# Mutating a nanobody against a nuclear transport factor 2 family protein

Target, a nuclear transport factor 2 family protein: MPQTITQTVTDYVHAMAYADEGLMRDVFDPRASIVGTFEGEIEWLSLEDFVDQMRKSERGLPDHDPAFEIMGIDKEGDSASVKLTTRFDGMDFYEYLSLLERDGSWSIVHKLYHIKP

Starting nanobody, numbered sequentially along the chain: QVQLQESGGGLVQAGGSLRLSCAASGRTSGILAMGWFRQAPGKEREFVAAINWSTGRTNYADSVKGRFTISRDNAKNTVYLQMNSLKPEDTAVYYCAAYGLVRPFLFKVYWGQGTQVTVSS

The two are predicted to dock like this:
């Protein structure tokens, strides 16, 4: 099915919020990387590492309050970047997604995250 | 990696009060929230109260709102549950829980051993 940039990002957020492995694999290129700083160290995850962490996570206490906002979409031909904010399980993030269009559908090839204090 | 030690349980008459404490130790830097669950005989473990570690935002089960108060002491890595106007139906083992980030997208719940609260008529 063709995926617009906005639909791909929305599906990504829903996959993260509901720990939907299948949907996560649908919106990410299998060679994608997920990169950011955690506890002072750069974490460089493959899609499989990211999905594994998501799968192994336990449900939080009832302070779970997922939310997101797309801050901007910058598209040029078959390339795009998206900045968004997200909240998962009480954690707030700034996220920068890089996307490519292939066969009429947009896929995430890189996620850079910053955990908000 | 996170160890939780509850204290403060006991026997109390209906209408009375108890204060539970739960001290966290080990790798406490990743704690995002702490809270309390309880389990009465023959029933499933149920949520009681939680507090967000950074903001102090609290949440309560409807059955305890207005009677129980959760609070924290970040310096001691300790959460408290002040239980007032206790009823026989509050009788349960009370479990401390901590919710923490172990890896960037790996969240875990840690449980204490539990402390008995018994409310007599």
């Amino acid at each position: 099915m063709p995926q617009t940039i906005t639909q791909t990002v929305t599906d990504y957020v829903h996959a993260m919020a509901y720990a939907d492995e299948g949907l996560m694999r649908d919106v990410f290129d299998p060679r994608a990387s997920i990169v950011g700083t955690f506890e002072g160290e750069i974490e460089w995850l493959s899609l499989e590492d990211f999905v594994d962490q998501m799968r192994k996570s336990e449900r939080g206490l009832p302070d779970h309050d997922p939310a997101f906002e797309i801050m901007g979409i910058d598209k040029e031909g078959d390339s795009a970047s998206v900045k968004l904010t997200t909240r998962f399980d009480g954690m707030d993030f700034y996220e920068y997604l890089s996307l490519l269009e292939r066969d009429g559908s947009w896929s995430i090839v890189h996620k850079l995250y910053h955990i908000k204090p | 990696q996170v160890q939780l030690q509850e204290s403060g349980g006991g026997l109390v008459q209906a209408g009375g009060s108890l204060r539970l404490s739960c001290a966290a130790s080990g790798r406490t830097s990743g704690i995002l929230a702490m809270g309390w669950f309880r389990q009465a005989p023959g029933k499933e473990r149920e949520f009681v109260a939680a507090i967000n570690w950074s903001t102090g935002r609290t949440n309560y089960a409807d059955s305890v709102k207005g009677r129980f108060t959760i609070s924290r002491d970040n310096a001691k890595n300790t959460v408290y549950l002040q239980m007032n106007s206790l009823k026989p139906e509050d009788t349960a083992v009370y479990y401390c829980a901590a919710y923490g980030l172990v890896r960037p997208f790996l969240f875990k719940v840690y449980w204490g051993q539990g402390t008995q609260v018994t409310v007599s008529s």

All structures and binding effects described here were computed rather than measured.

## 1. R103Q+L106I

In the binder's CDR3, R103 formed a salt bridge with target E43 and lay against Q53, while L106 touched target Q53 and K56. After R103Q+L106I, the binder showed a large predicted loss in affinity relative to the baseline, the best design so far. No reliable pose emerged, so neither the lost charge nor isoleucine's different branching could be singled out.

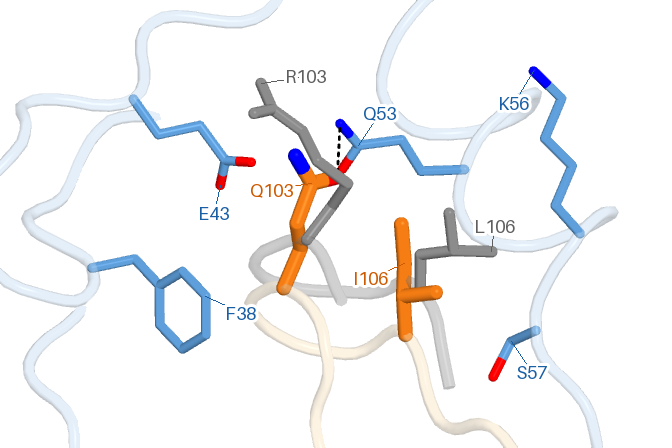
R103Q+L106I near target E43, Q53 and K56, with old side chains gray, new ones orange and target residues blue. These views use one predicted model apiece and draw its polar contacts as dashes; some don't hold up in repeat predictions, and the text doesn't count them.

## 2. N59W+R103N

N59 in CDR2 hydrogen-bonded to the backbone of target P62, and R103 paired with target E43. Incorporating N59W+R103N reduced predicted affinity. The complex was too uncertain to interpret, although both mutations removed a polar partner for the target.

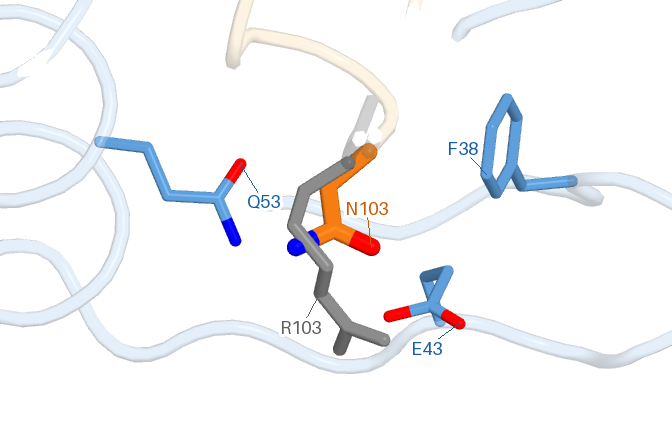
R103N near target F38, E43 and Q53.

## 3. G30L+V109Y

G30 in CDR1 had no consistent contact, and V109 in CDR3 made a backbone hydrogen bond to target E58. The mutant's modelled grip was tighter than before. L30 reached target F38 and E39. Y109 kept the backbone bond, rested against target E58 and hydrogen-bonded to the R59 backbone. Both larger side chains probably helped by covering unused surface, and the pair entered the baseline.

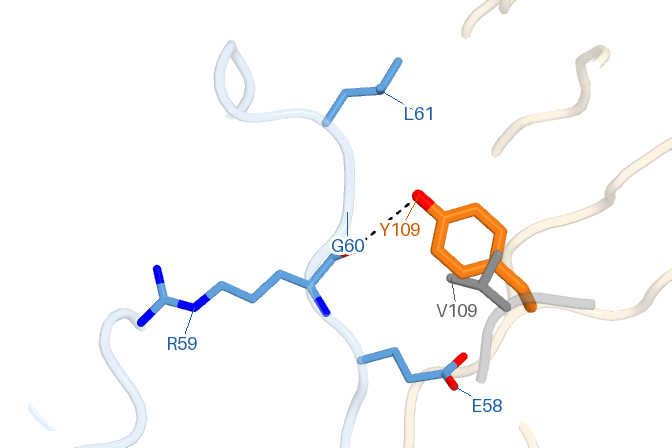
V109Y beside target E58, R59, G60 and L61.

## 4. R27Y+L101Y

R27 in CDR1 formed a salt bridge with target E39, and L101 in CDR3 sat against target F38 and M91. All told, this mutant was predicted to bind more weakly. Y27 made no lasting contact, and Y101 merely kept leucine's partners. Binder L30 also lost target E39, and binder F105 lost target I34 and L45. The missing salt bridge was a plausible cause, though the bulkier Y101 may have contributed.

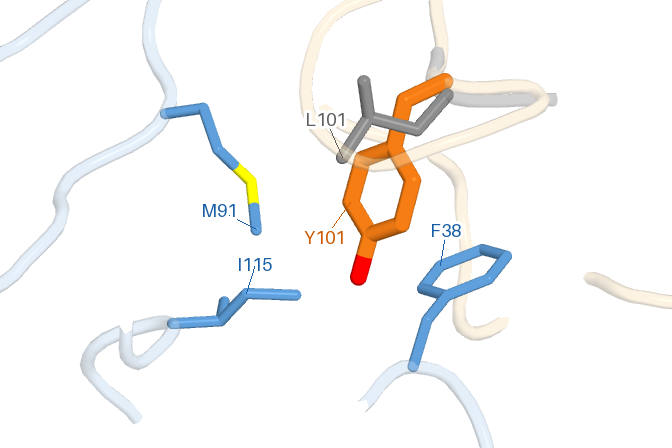
L101Y near target F38, M91 and I115.

## 5. L30R+F107M

L30 touched target F38 and E39. F107 in CDR3 lay against target S57, D89 and M91, and its backbone bonded to S57 and E58. For predicted binding, L30R+F107M was inconsequential, and the baseline stayed. R30 kept target F38 and formed a salt bridge with E39. M107 preserved the backbone bonds but packed only against target D89. A gain at one site may have offset a loss at the other.

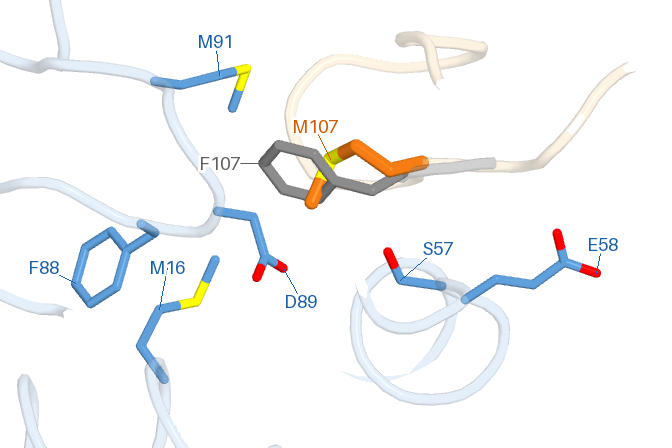
F107M near target S57, E58, D89 and M91.

## 6. V102M+K108L

In CDR3, V102 grazed target F38 and K108 rested on target E58. Seemingly, the mutant's predicted affinity was about the same as the baseline's. Each new residue kept the old contact, suggesting that these positions tolerated some variety. Neither mutation was retained.

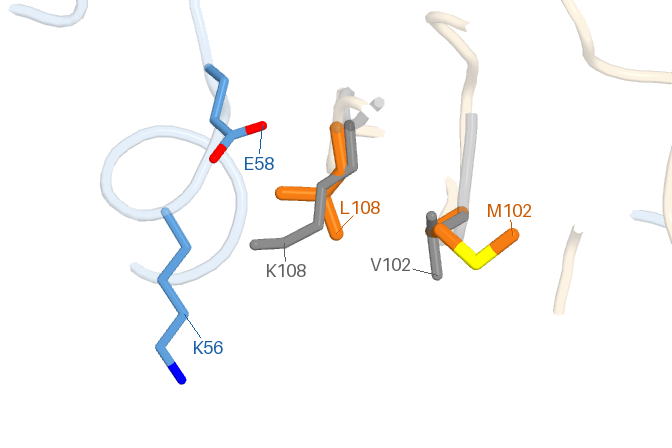
V102M+K108L, shown with target K56 and E58.

## 7. Y99L+F105A

Y99 in CDR3 hydrogen-bonded to the backbone of target E58 and G60. F105 filled a largely hydrophobic pocket lined by target M16, I34, L45, F50, F93, K111 and Y113. After Y99L+F105A, the binder showed a large drop in predicted affinity. No dependable pose remained, probably because two well-connected aromatic side chains were removed together.

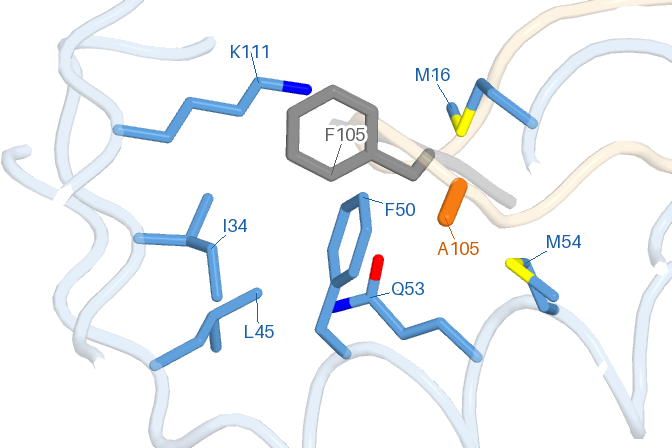
F105A near target M16, I34, L45, F50 and K111.

## 8. L32G+F105H

L32 in CDR1 leaned on target M91, and F105 occupied the pocket. Incorporating L32G+F105H boosted predicted affinity, and both were carried forward. H105 touched less of the pocket but kept target M16, F50 and Y113, along with backbone bonds to Q53 and S57. G32 only skimmed target D89, G90 and M91. Meanwhile CDR2 gained contacts: binder S54 met target G90 and hydrogen-bonded to D92, and binder T55 met target R87. Removing the leucine may have let CDR2 settle closer.

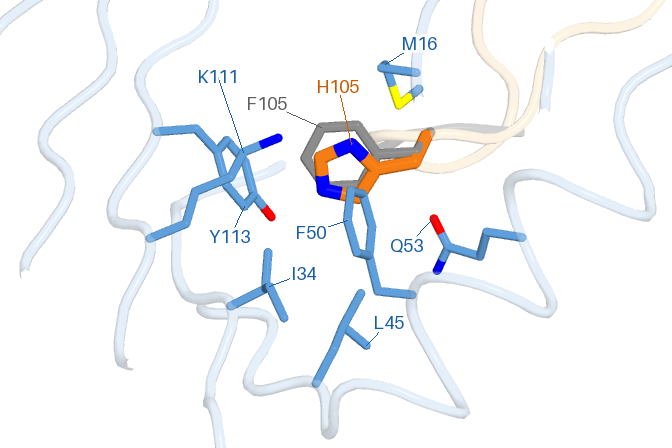
F105H near target M16, F50, Q53 and Y113.

## 9. L30G+R103K

L30 covered target F38 and E39, and R103 still paired with target E43. The mutant's modelled grip was far looser than before. G30 gave up both contacts and only brushed target M91. K103 kept target Q53 but lost the salt bridge. Either loss could have been responsible on this evidence.

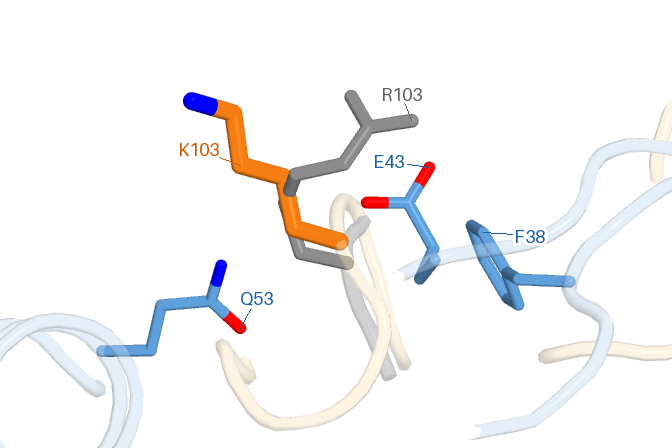
R103K near target F38, E43 and Q53.

## 10. W53Q+R103K

The binder's W53, in CDR2, had no stable contact, while R103 engaged target E43 and Q53. All told, this mutant was predicted to bind more strongly, and it became the baseline. The binder's new Q53 lightly touched target G90, K103 again lacked the salt bridge, and binder Y109 gained a hydrogen bond to the target L61 backbone. These contacts did not clearly explain the gain. Since R103K was tolerated here, L30G became the likelier cause of mutant 9's decline.

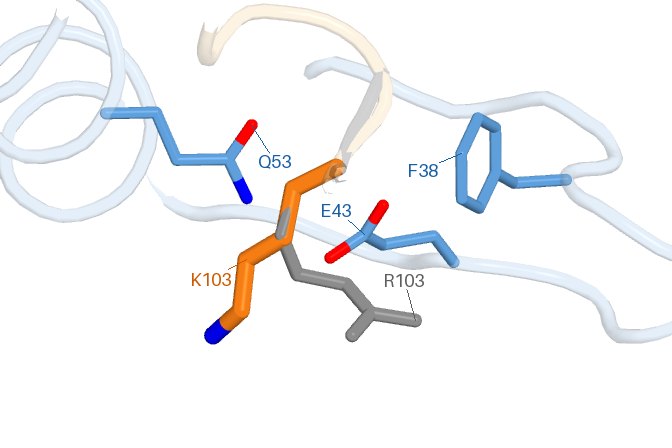
R103K beside target F38, E43 and Q53.

## 11. G32N+H105I

G32 lay just within reach of target D89, G90 and M91, and H105 sat in the pocket. For predicted binding, G32N+H105I was very harmful. No trustworthy pose was obtained. Asparagine may have crowded the target loop, or branched isoleucine may have fitted the pocket less well than a flat ring.

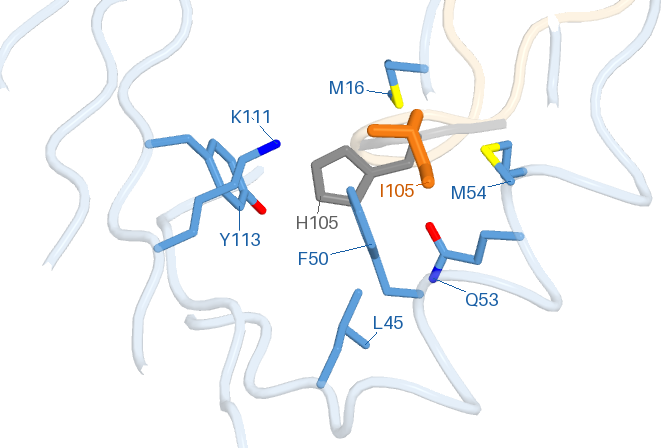
H105I near target M16, F50, Q53 and Y113.

## 12. N52I+V102I

N52 in CDR2 grazed target D65 and G90, and V102 grazed target F38. Seemingly, the mutant's predicted affinity was lower than the baseline's. Both isoleucines made only faint contact, and binder S54 lost target G90 and D92. A branched hydrophobic residue at 52 may have disturbed this nearby polar contact.

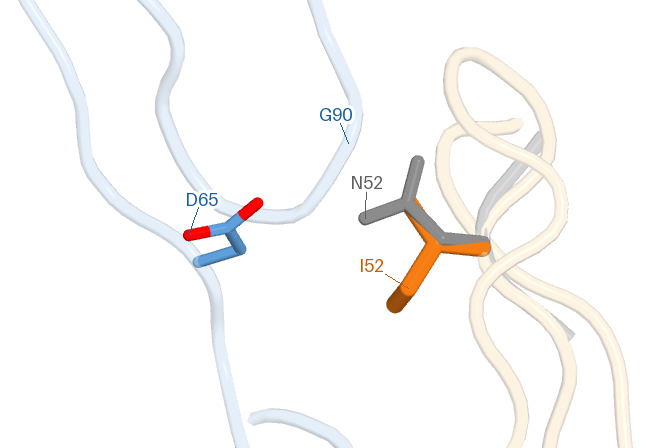
N52I near target D65 and G90.

## 13. A33D+K108N

A33 in CDR1 lightly touched target L61 and D89, and K108 rested on target E58. After A33D+K108N, the binder showed a steep loss in predicted affinity. There was no credible pose to inspect. Mutant 6 suggested that lysine at 108 was dispensable, so suspicion fell on placing an acid beside a leucine and another acid.

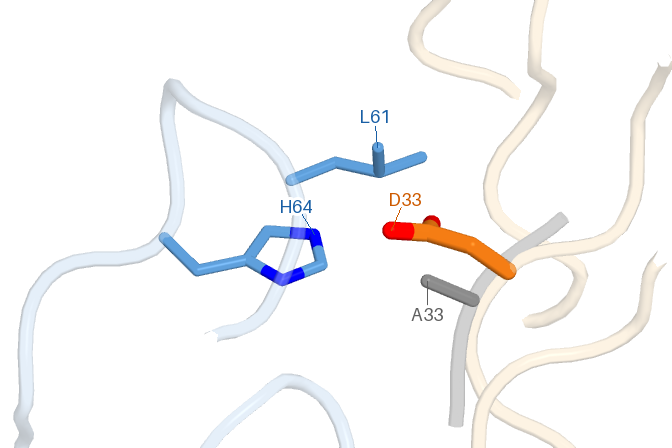
A33D near target L61 and H64.

## 14. G32A+H105Y

G32 skimmed the target loop from D89 to M91, and H105 touched target M16, F50, Q53 and Y113. Incorporating G32A+H105Y sharply reduced predicted affinity. Y105 actually reached more of the pocket, adding target F88 and F93 and hydrogen bonds to E95 and K111. However, A32 pressed on target G90 and M91, and binder S54 and T55 lost their contacts. Even a methyl group may have been enough to hold CDR2 away.

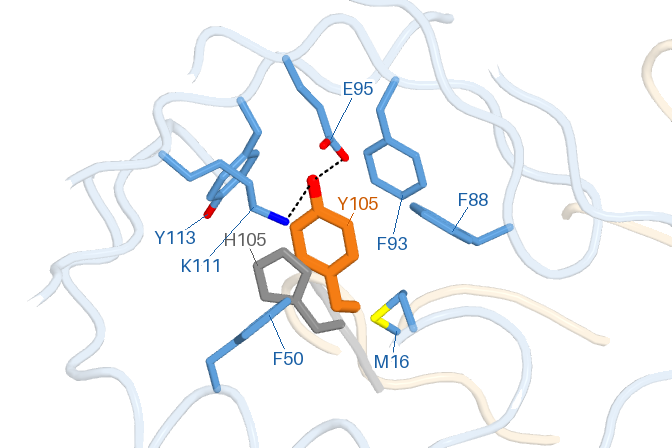
H105Y near target F88, F93, E95 and K111.

## 15. G32E+K103L

G32 bordered the same loop, and K103 lay against target Q53. The mutant's modelled grip was much looser than before. L103 kept that contact, while E32 pressed against target D89, G90 and M91, bringing like charges together. The S54 and T55 contacts vanished again, pointing toward position 32, although a cost from K103L could not be excluded.

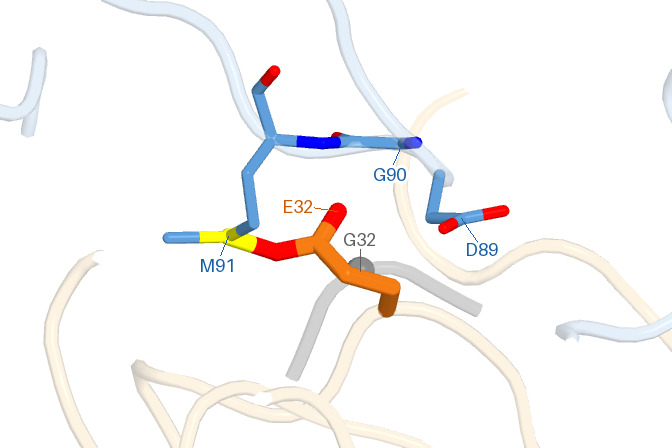
G32E beside target D89, G90 and M91.

## 16. Q53W+H105Y

The binder's Q53 brushed target G90, and H105 occupied the pocket. All told, this mutant was predicted to bind about as well as the baseline and was not adopted. W53 also just touched target G90. Y105 made the same contacts as in mutant 14, but here binder G32 remained and S54 kept its partners. This suggested that G32A had driven the earlier loss, and that extra pocket contacts did not guarantee a gain.

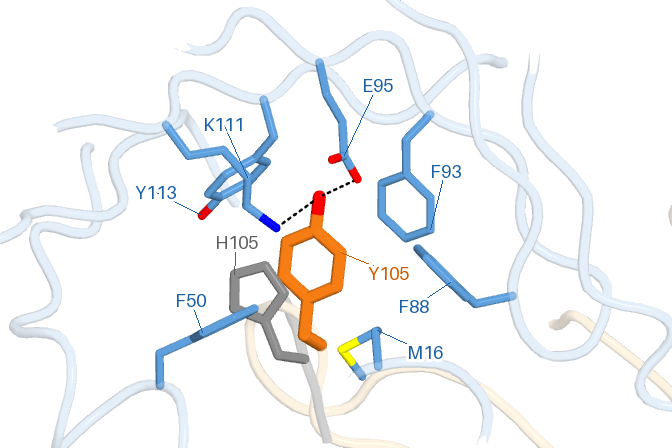
H105Y among target M16, F50, E95, K111 and Y113.

## The best design and what the predictions favor

Mutant 10 was best overall, carrying G30L+L32G+W53Q+R103K+F105H+V109Y. It had a confidently modelled interface and was predicted to bind far better than the starting nanobody.

Final sequence: QVQLQESGGGLVQAGGSLRLSCAASGRTSLIGAMGWFRQAPGKEREFVAAINQSTGRTNYADSVKGRFTISRDNAKNTVYLQMNSLKPEDTAVYYCAAYGLVKPHLFKYYWGQGTQVTVSS

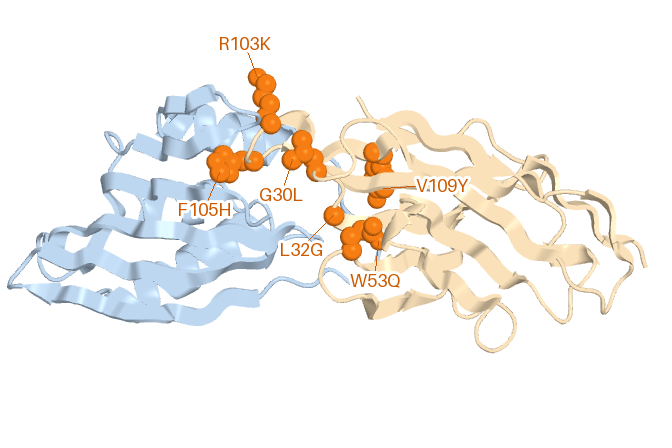
The final complex, with the target pale blue, the binder pale orange and side chains that differ from the start as orange spheres.

Most mutations were tested only in pairs, so preferences at single positions remained inferences. CDR3 carried most of the interface. The predictions favored a ring at binder position 105, whether histidine, phenylalanine or tyrosine, in the pocket around target M16, F50 and Y113. They favored tyrosines at 99 and 109 along the target loop beginning at E58, supported by backbone bonds from binder 105, 107 and 109. Binder L101 and P104 supplied nonpolar packing against target F38. Arginine or lysine served at 103, where the salt bridge was optional.

In CDR1, the predictions favored R27 opposite target E39 and a substantial side chain, leucine or arginine, at 30 against target F38. Glycine was preferred at 32, apparently leaving room for the small polar S54 and T55 of CDR2 to reach target D92 and R87.

The changes to avoid, judging from the mutants that contained them, were a side chain at 32, glycine at 30, an acid at 33, isoleucine at 52, loss of R27 or Y99, a neutral residue at 103, and alanine or isoleucine at 105.